# Designing a nanobody against a DUF4440 protein

A loop glutamate marks the site on our target, a DUF4440 domain-containing protein from Microbacterium testaceum. Beside it lie alanine-rich helices. Nothing here has been assayed: every structure and every effect on binding is a model's prediction.

Target sequence: MDTEAAWAAERALLRPDVRHDETALRTLLAPDFREFGQSGRAYDRNQMIAALLVSPGEDVPIHLSEQTTLPLGPDTVLLTYLLSHDGRLSRRSSVWRCADGEPRLVFHQGTSVGG

Starting nanobody: EVQLLESGGGLVQAGDSLRLSCAASGRTSSSGAMGWFRQAPGKEREFVAAIGKITGLTYYADSVKGRFTISRDNAKNTVYLQMNSLKPEDTAIYYCAAGTKVGGSRLRRQESYDYWGQGTQVTVSS

Predicted structure:
């Protein structure tokens, strides 16, 4: 299991240059990707890419804390962390499949903290 | 097509440092990786170092860990190999390679790379 690659890929998806790059997004997001957003909206891969490509590229500080890594199988890992974005807190969970050393995001969910 | 241009090779003495550069041009992928391989006379081409373009993770052959550092400049689409504490056994033609793989241990394999430079000679005298 290449958990270092999963964390590096998770951090890459938080970068504006990656979030506005369709080729990079299709490389990192699994074909069966699902996300439940903080608003309760559900996204598949195409819906998430479309949303990201039109979103504003904000130069806002981002900080991760409380990172936890839980192996779920030989090529699958659950990542959890607390994300601070523009002073707003959310708890994040991501399931990465790292078959053949290539990390693919299978699932992501964000939950607002407070507010 | 991607074109890779290595530079910075030369003749140095043992213990010296040298910095190789590899500039990529043409249709490049933001998700791919770049790496360095080397081939000494009479030996097979071997992995030296690689860096994932998206992840920024670095990988090194055991024989160069602690002495060589790979880095990248995204704005210039260029990867660098800083080679410190050079030894005569580092003498080889150094090849830059580029591919579409994101990361992981597969970046150590030649088969993960689709494009190759012409090579630059590094010679380390005792």

Numbering runs sequentially along each chain, with no antibody scheme. Each design modifies the incumbent, the best so far, and is compared with it.

## The target's helices and acidic loop

Binder Ser31, in CDR1, hydrogen-bonds to target Thr27. Leu57, in CDR2, rests on target Glu4, Ala5 and Ala8, and Val102, in CDR3, meets target Thr27, Glu102 and Pro103. With S31L, L57Y and V102R, is binding better or worse?

Result: Predicted binding improves, making this the incumbent. Tyr57 adds a hydrogen bond to target Asp2, and Arg102 forms a salt bridge with target Glu102, despite the target's nearby Arg104. These may outweigh CDR1's lost bonds to target Thr27 and Asp21, though no change is isolated.

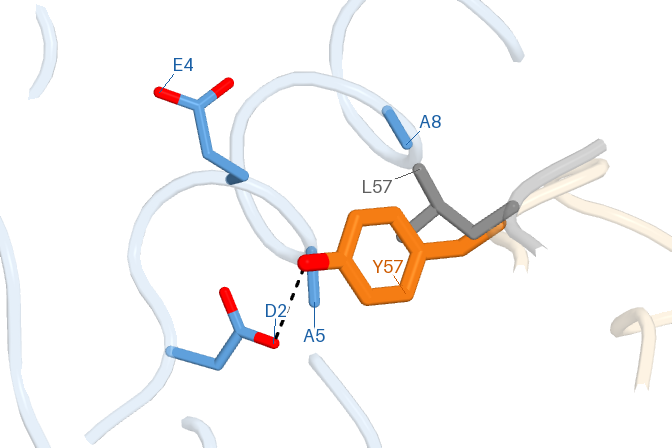
L57Y, with the old side chain gray, the new one orange, and target Asp2, Glu4, Ala5 and Ala8 blue. Throughout, dashed lines are the polar contacts of just the one model drawn; the description keeps to bonds found in a majority of the models.

Binder Ile54, in CDR2, nestles against target Ala24, Thr27 and Leu28, with a backbone hydrogen bond to Arg15. Next to binder Arg102, Gly103 and Gly104 graze the target's Asp100 loop. Are I54T, R102Q, G103H and G104P a gain, a loss or a wash?

Result: A large predicted loss, with no reliable pose. Reduced hydrophobicity, lost charge or a stiffer CDR3 could each contribute.

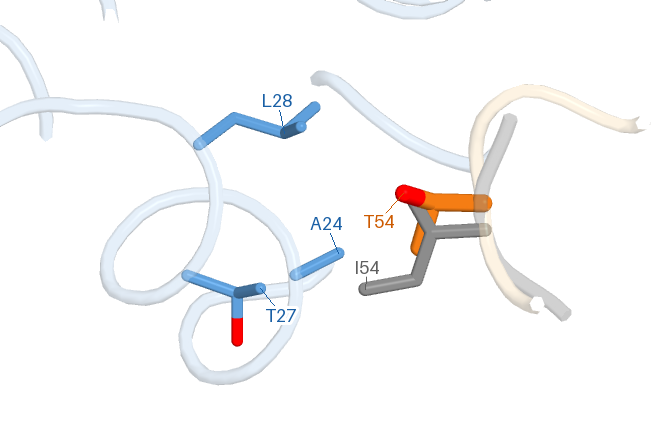
I54T laid onto the incumbent's pose, by target Ala24, Thr27 and Leu28.

Binder Arg106, like Arg102, pairs with target Glu102, which Gly103 skims, while Tyr57 bonds to target Asp2. What is the verdict on Y57A, R102Y, G103F and R106E?

Result: Strongly detrimental in the model, which cannot place the binder confidently. Removing two positive charges and adding a negative one plausibly clashes with the acidic loop.

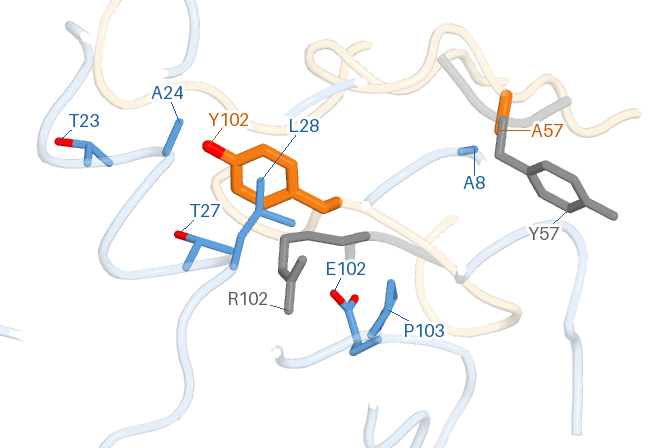
R102Y and Y57A, with target residues including Ala8, Thr27 and Glu102.

Binder Thr55 sits on target Ala8 and Ala9. Combine T55V with Y57N and R102Y, which replace the partners of target Asp2 and Glu102: does binding rise or fall?

Result: Predicted binding falls steeply, and the docking is uncertain. Valine is about threonine's size, so the lost partners may matter more.

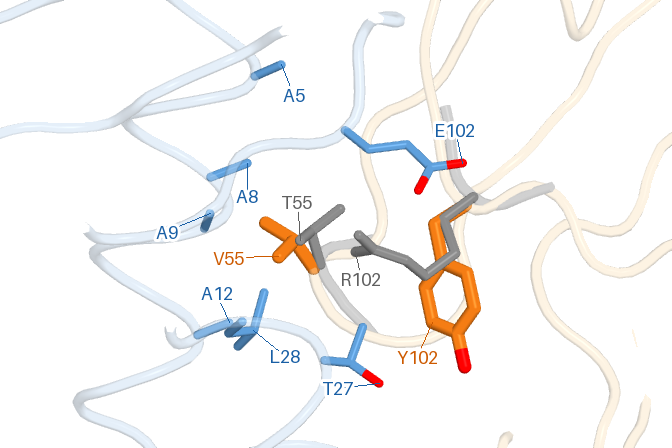
R102Y and T55V laid onto the incumbent's pose, near target Ala8, Ala9, Thr27 and Glu102.

I54L, Y57K and R102H alter the residues facing target Leu28, Asp2 and Glu102, respectively. Gain, loss or wash?

Result: A heavy computed loss, without a trustworthy pose. Lysine might suit the nearby acids, but it lacks tyrosine's broad packing face, and mostly neutral histidine is a poor substitute for arginine's charge.

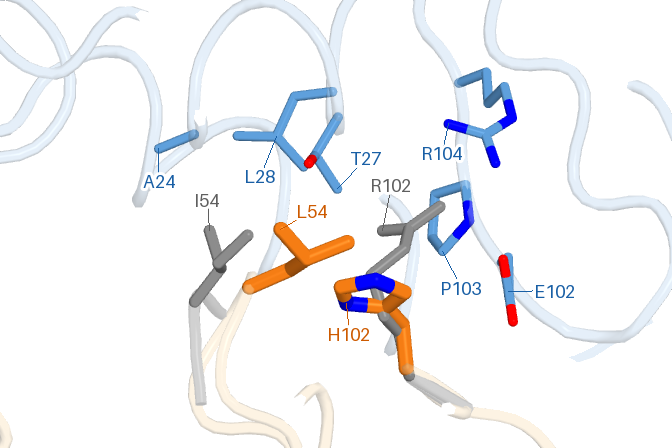
I54L and R102H laid onto the incumbent's pose, near target Thr27, Leu28 and Glu102.

I54L, T55Q and Y57F change the three CDR2 residues lying on the target's helices, and R102K changes a partner of target Glu102. Your verdict?

Result: Highly detrimental by prediction, with no settled placement. Most of these swaps keep their chemical class, suggesting that exact shape matters.

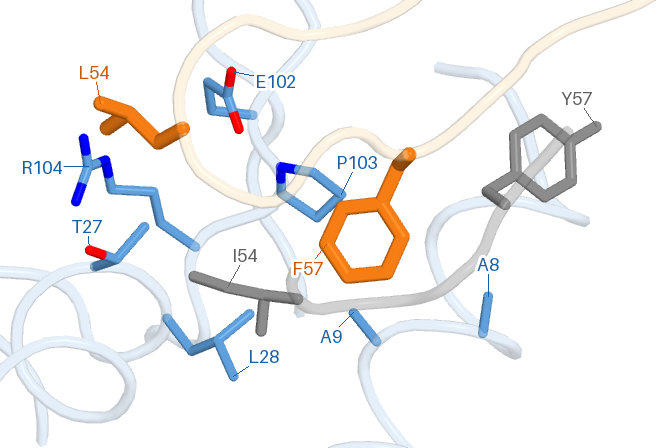
Y57F and I54L, with target residues including Ala8, Ala9, Thr27 and Leu28.

T55S, R102N and G104S act where the binder meets target Ala8 and Ala9, pairs with Glu102 and brushes Gly101. Better or worse?

Result: Far worse, the model predicts, and no clear complex emerges. Losing threonine's methyl group or arginine's charge may be responsible.

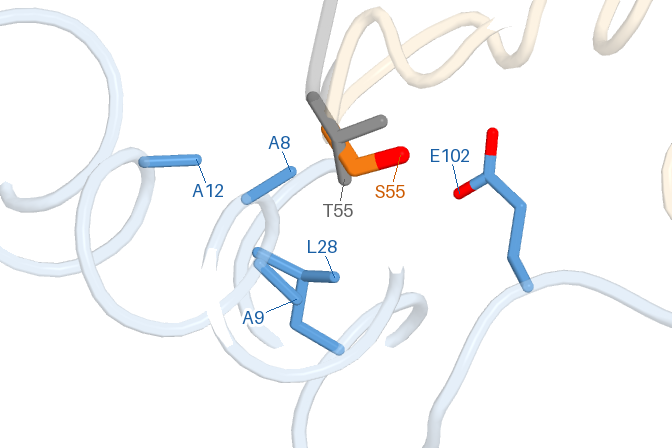
T55S, with target residues including Ala8, Ala9 and Ala12.

I54L, T55S and Y57S leave CDR3 alone, changing only residues that cover the target's helices around Leu28 and Ala8. Do we gain or lose?

Result: A large predicted loss, again without a dependable pose. CDR2 changes are enough to do this, probably by weakening the packing on the helices.

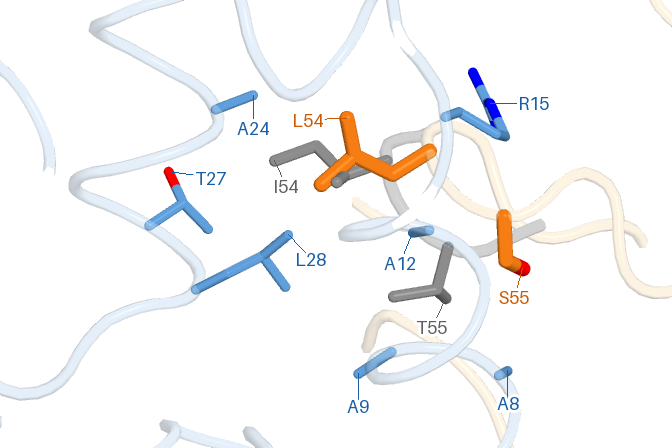
I54L and T55S, with target residues including Ala8, Ala9, Ala24 and Leu28.

## Around target Asp100 and Glu102

Binder Gly104 only brushes target Asp100 and Gly101. What is the verdict on G104K alone?

Result: Detrimental, as modelled. Lys104 finds no steady partner, the pose shifts, and Arg102 loses target Thr27 and Glu102, although Arg106 gains contact with target Asp100. In this version of CDR3, lysine seems to disturb the fit.

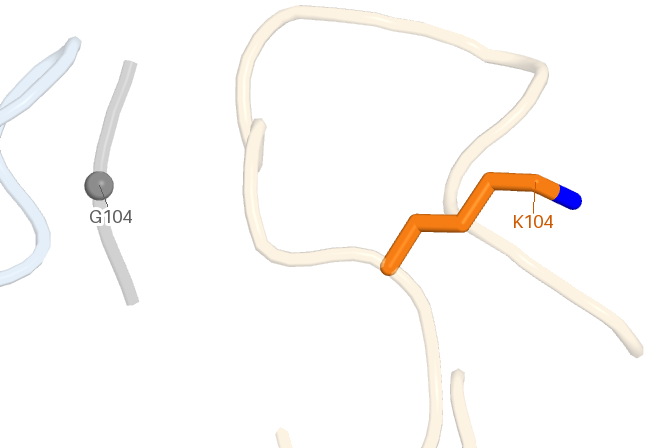
G104K, with the old binder laid onto the new pose and no target residue close enough to draw.

Binder Arg102 touches target Thr27 and Glu102, and the next two glycines skirt the acidic loop. Are R102V, G103S and G104A a gain, a loss or a wash?

Result: A large computed loss, with the pose unresolved. A possible reason is that a salt bridge goes and no new charge replaces it.

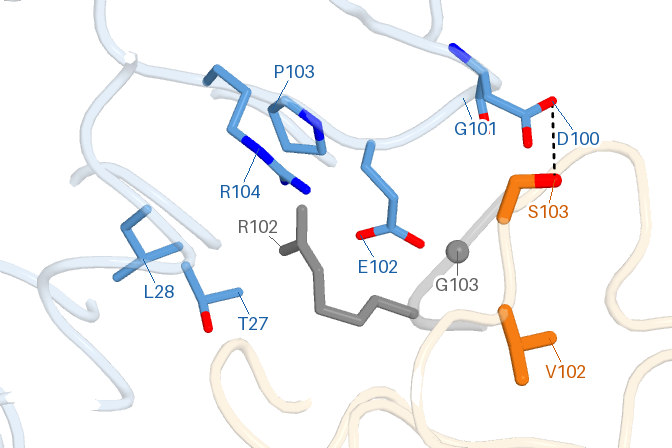
R102V and G103S, with target residues including Thr27, Asp100 and Glu102.

I54L, R102L, G104P and R106E replace the isoleucine on target Leu28, a glycine near target Gly101, and both arginines paired with target Glu102. Better or worse?

Result: Expected binding drops sharply, and no convincing pose remains. Charge repulsion and proline's rigidity are plausible causes, but cannot be separated from the other changes.

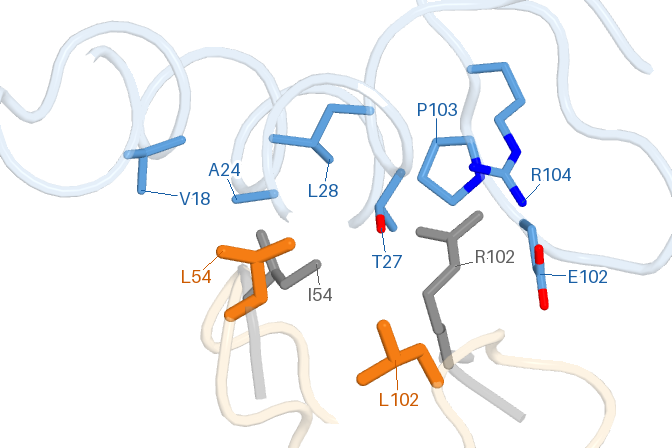
I54L and R102L, with target residues including Ala24, Thr27, Leu28 and Glu102.

Binder Gly52, in CDR2, has no lasting contact with the target. Your verdict on G52K?

Result: Beneficial in the prediction, and it becomes the incumbent. Lys52 forms a salt bridge with target Glu102, while Arg106 switches from that residue to target Asp100. Giving each acid a partner probably explains the gain.

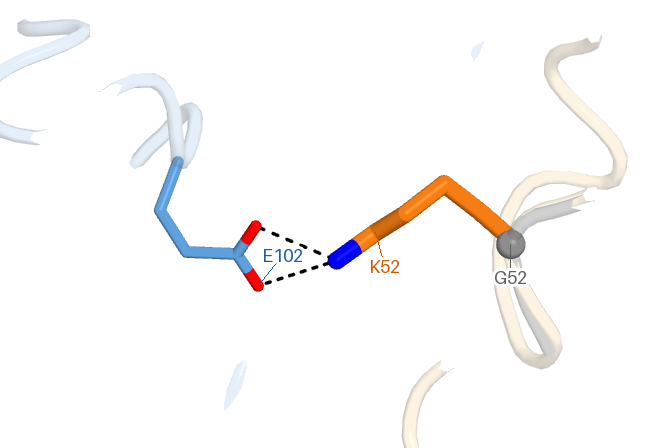
G52K beside target Glu102.

Binder Gly103 still lies lightly against target Asp100, Gly101 and Glu102. With G103S, does the nanobody's hold tighten or loosen?

Result: Predicted binding drops. Ser103 holds no steady contact, and although binder Ser105 now leans on target Asp100, Arg106 loses its salt bridge there. That appears to be a poor trade.

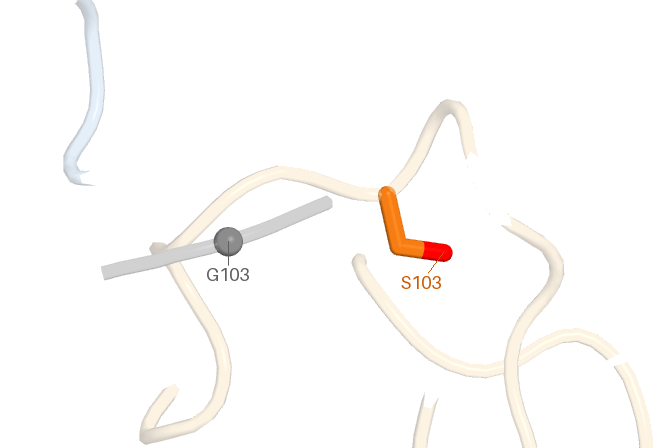
G103S, with the old binder laid onto the new pose and no target residue close enough to draw.

## The target's N-terminus and the neighbouring loop

In the incumbent, Tyr57 bonds to target Asp2, Arg102 and Gly103 scarcely reach target Glu102, and Gly104 shares a backbone hydrogen bond with target Gly101. Are Y57L, R102V, G103S and G104K a gain, a loss or a wash?

Result: A predicted gain, and all four carry forward. Leu57 keeps the helix packing, while Lys104 forms a salt bridge with target Asp2 and backbone hydrogen bonds with Asp100 and Glu102. Binder Ser103 and Ser105 hydrogen-bond to target Asp100, which loses its bridge to Arg106. G103S and G104K each hurt alone in earlier backgrounds, so their effects seem to depend on their neighbours.

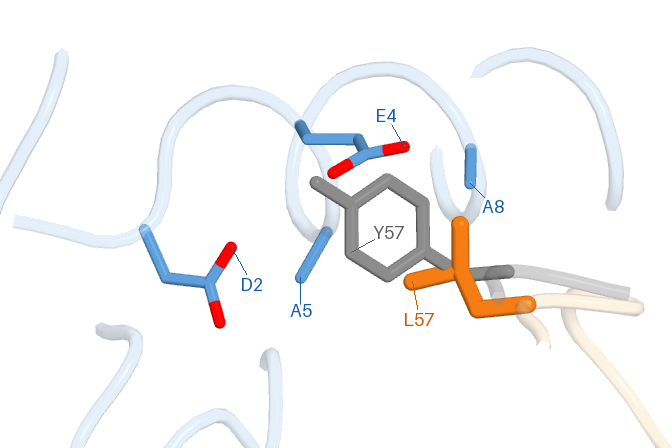
Y57L beside target Asp2, Glu4, Ala5 and Ala8.

Binder Leu57 once more covers target Glu4, Ala5 and Ala8. What is the verdict on L57E?

Result: Detrimental by computation, so leucine stays. Glu57 keeps the alanines but loses target Glu4, perhaps through repulsion. Binder Lys104 gains packing against target Asp2 but leaves Gly101, and both it and Ser105 lose backbone bonds to target Asp100.

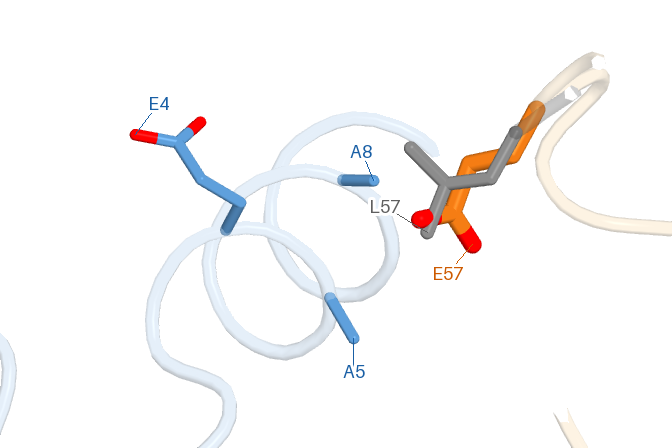
L57E beside target Glu4, Ala5 and Ala8.

## The whole interface

The best design carries S31L, G52K, G103S and G104K, with positions 57 and 102 back at their starting residues. It is predicted to bind far better than the start, with moderate confidence in the modelled interface.

Final sequence: EVQLLESGGGLVQAGDSLRLSCAASGRTSSLGAMGWFRQAPGKEREFVAAIKKITGLTYYADSVKGRFTISRDNAKNTVYLQMNSLKPEDTAIYYCAAGTKVSKSRLRRQESYDYWGQGTQVTVSS

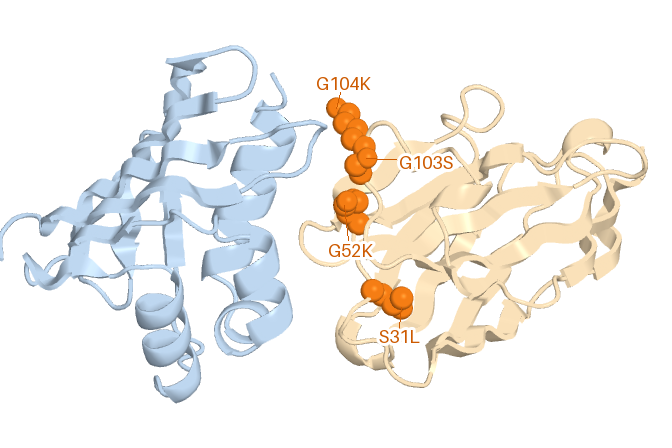
The final complex, with the target pale blue, the binder pale orange, and side chains that differ from the start as orange spheres.

So what does this target want? Against its helices, the predictions favor uncharged packing from binder Ile54, Thr55 and Leu57, with tyrosine also accommodated at 57. Positions 54 and 55 change only alongside others, so their individual needs are less certain.

Against its acids, they favor binder Lys52 for target Glu102, Lys104 for target Asp2, and the small polar Ser103 and Ser105 for target Asp100. They disfavor glutamate at binder position 57, reshaping several CDR2 contacts at once, and stripping positive charge from CDR3 without replacement. Ser103 and Lys104 are supported only as a set with Lys52, Leu57 and Val102.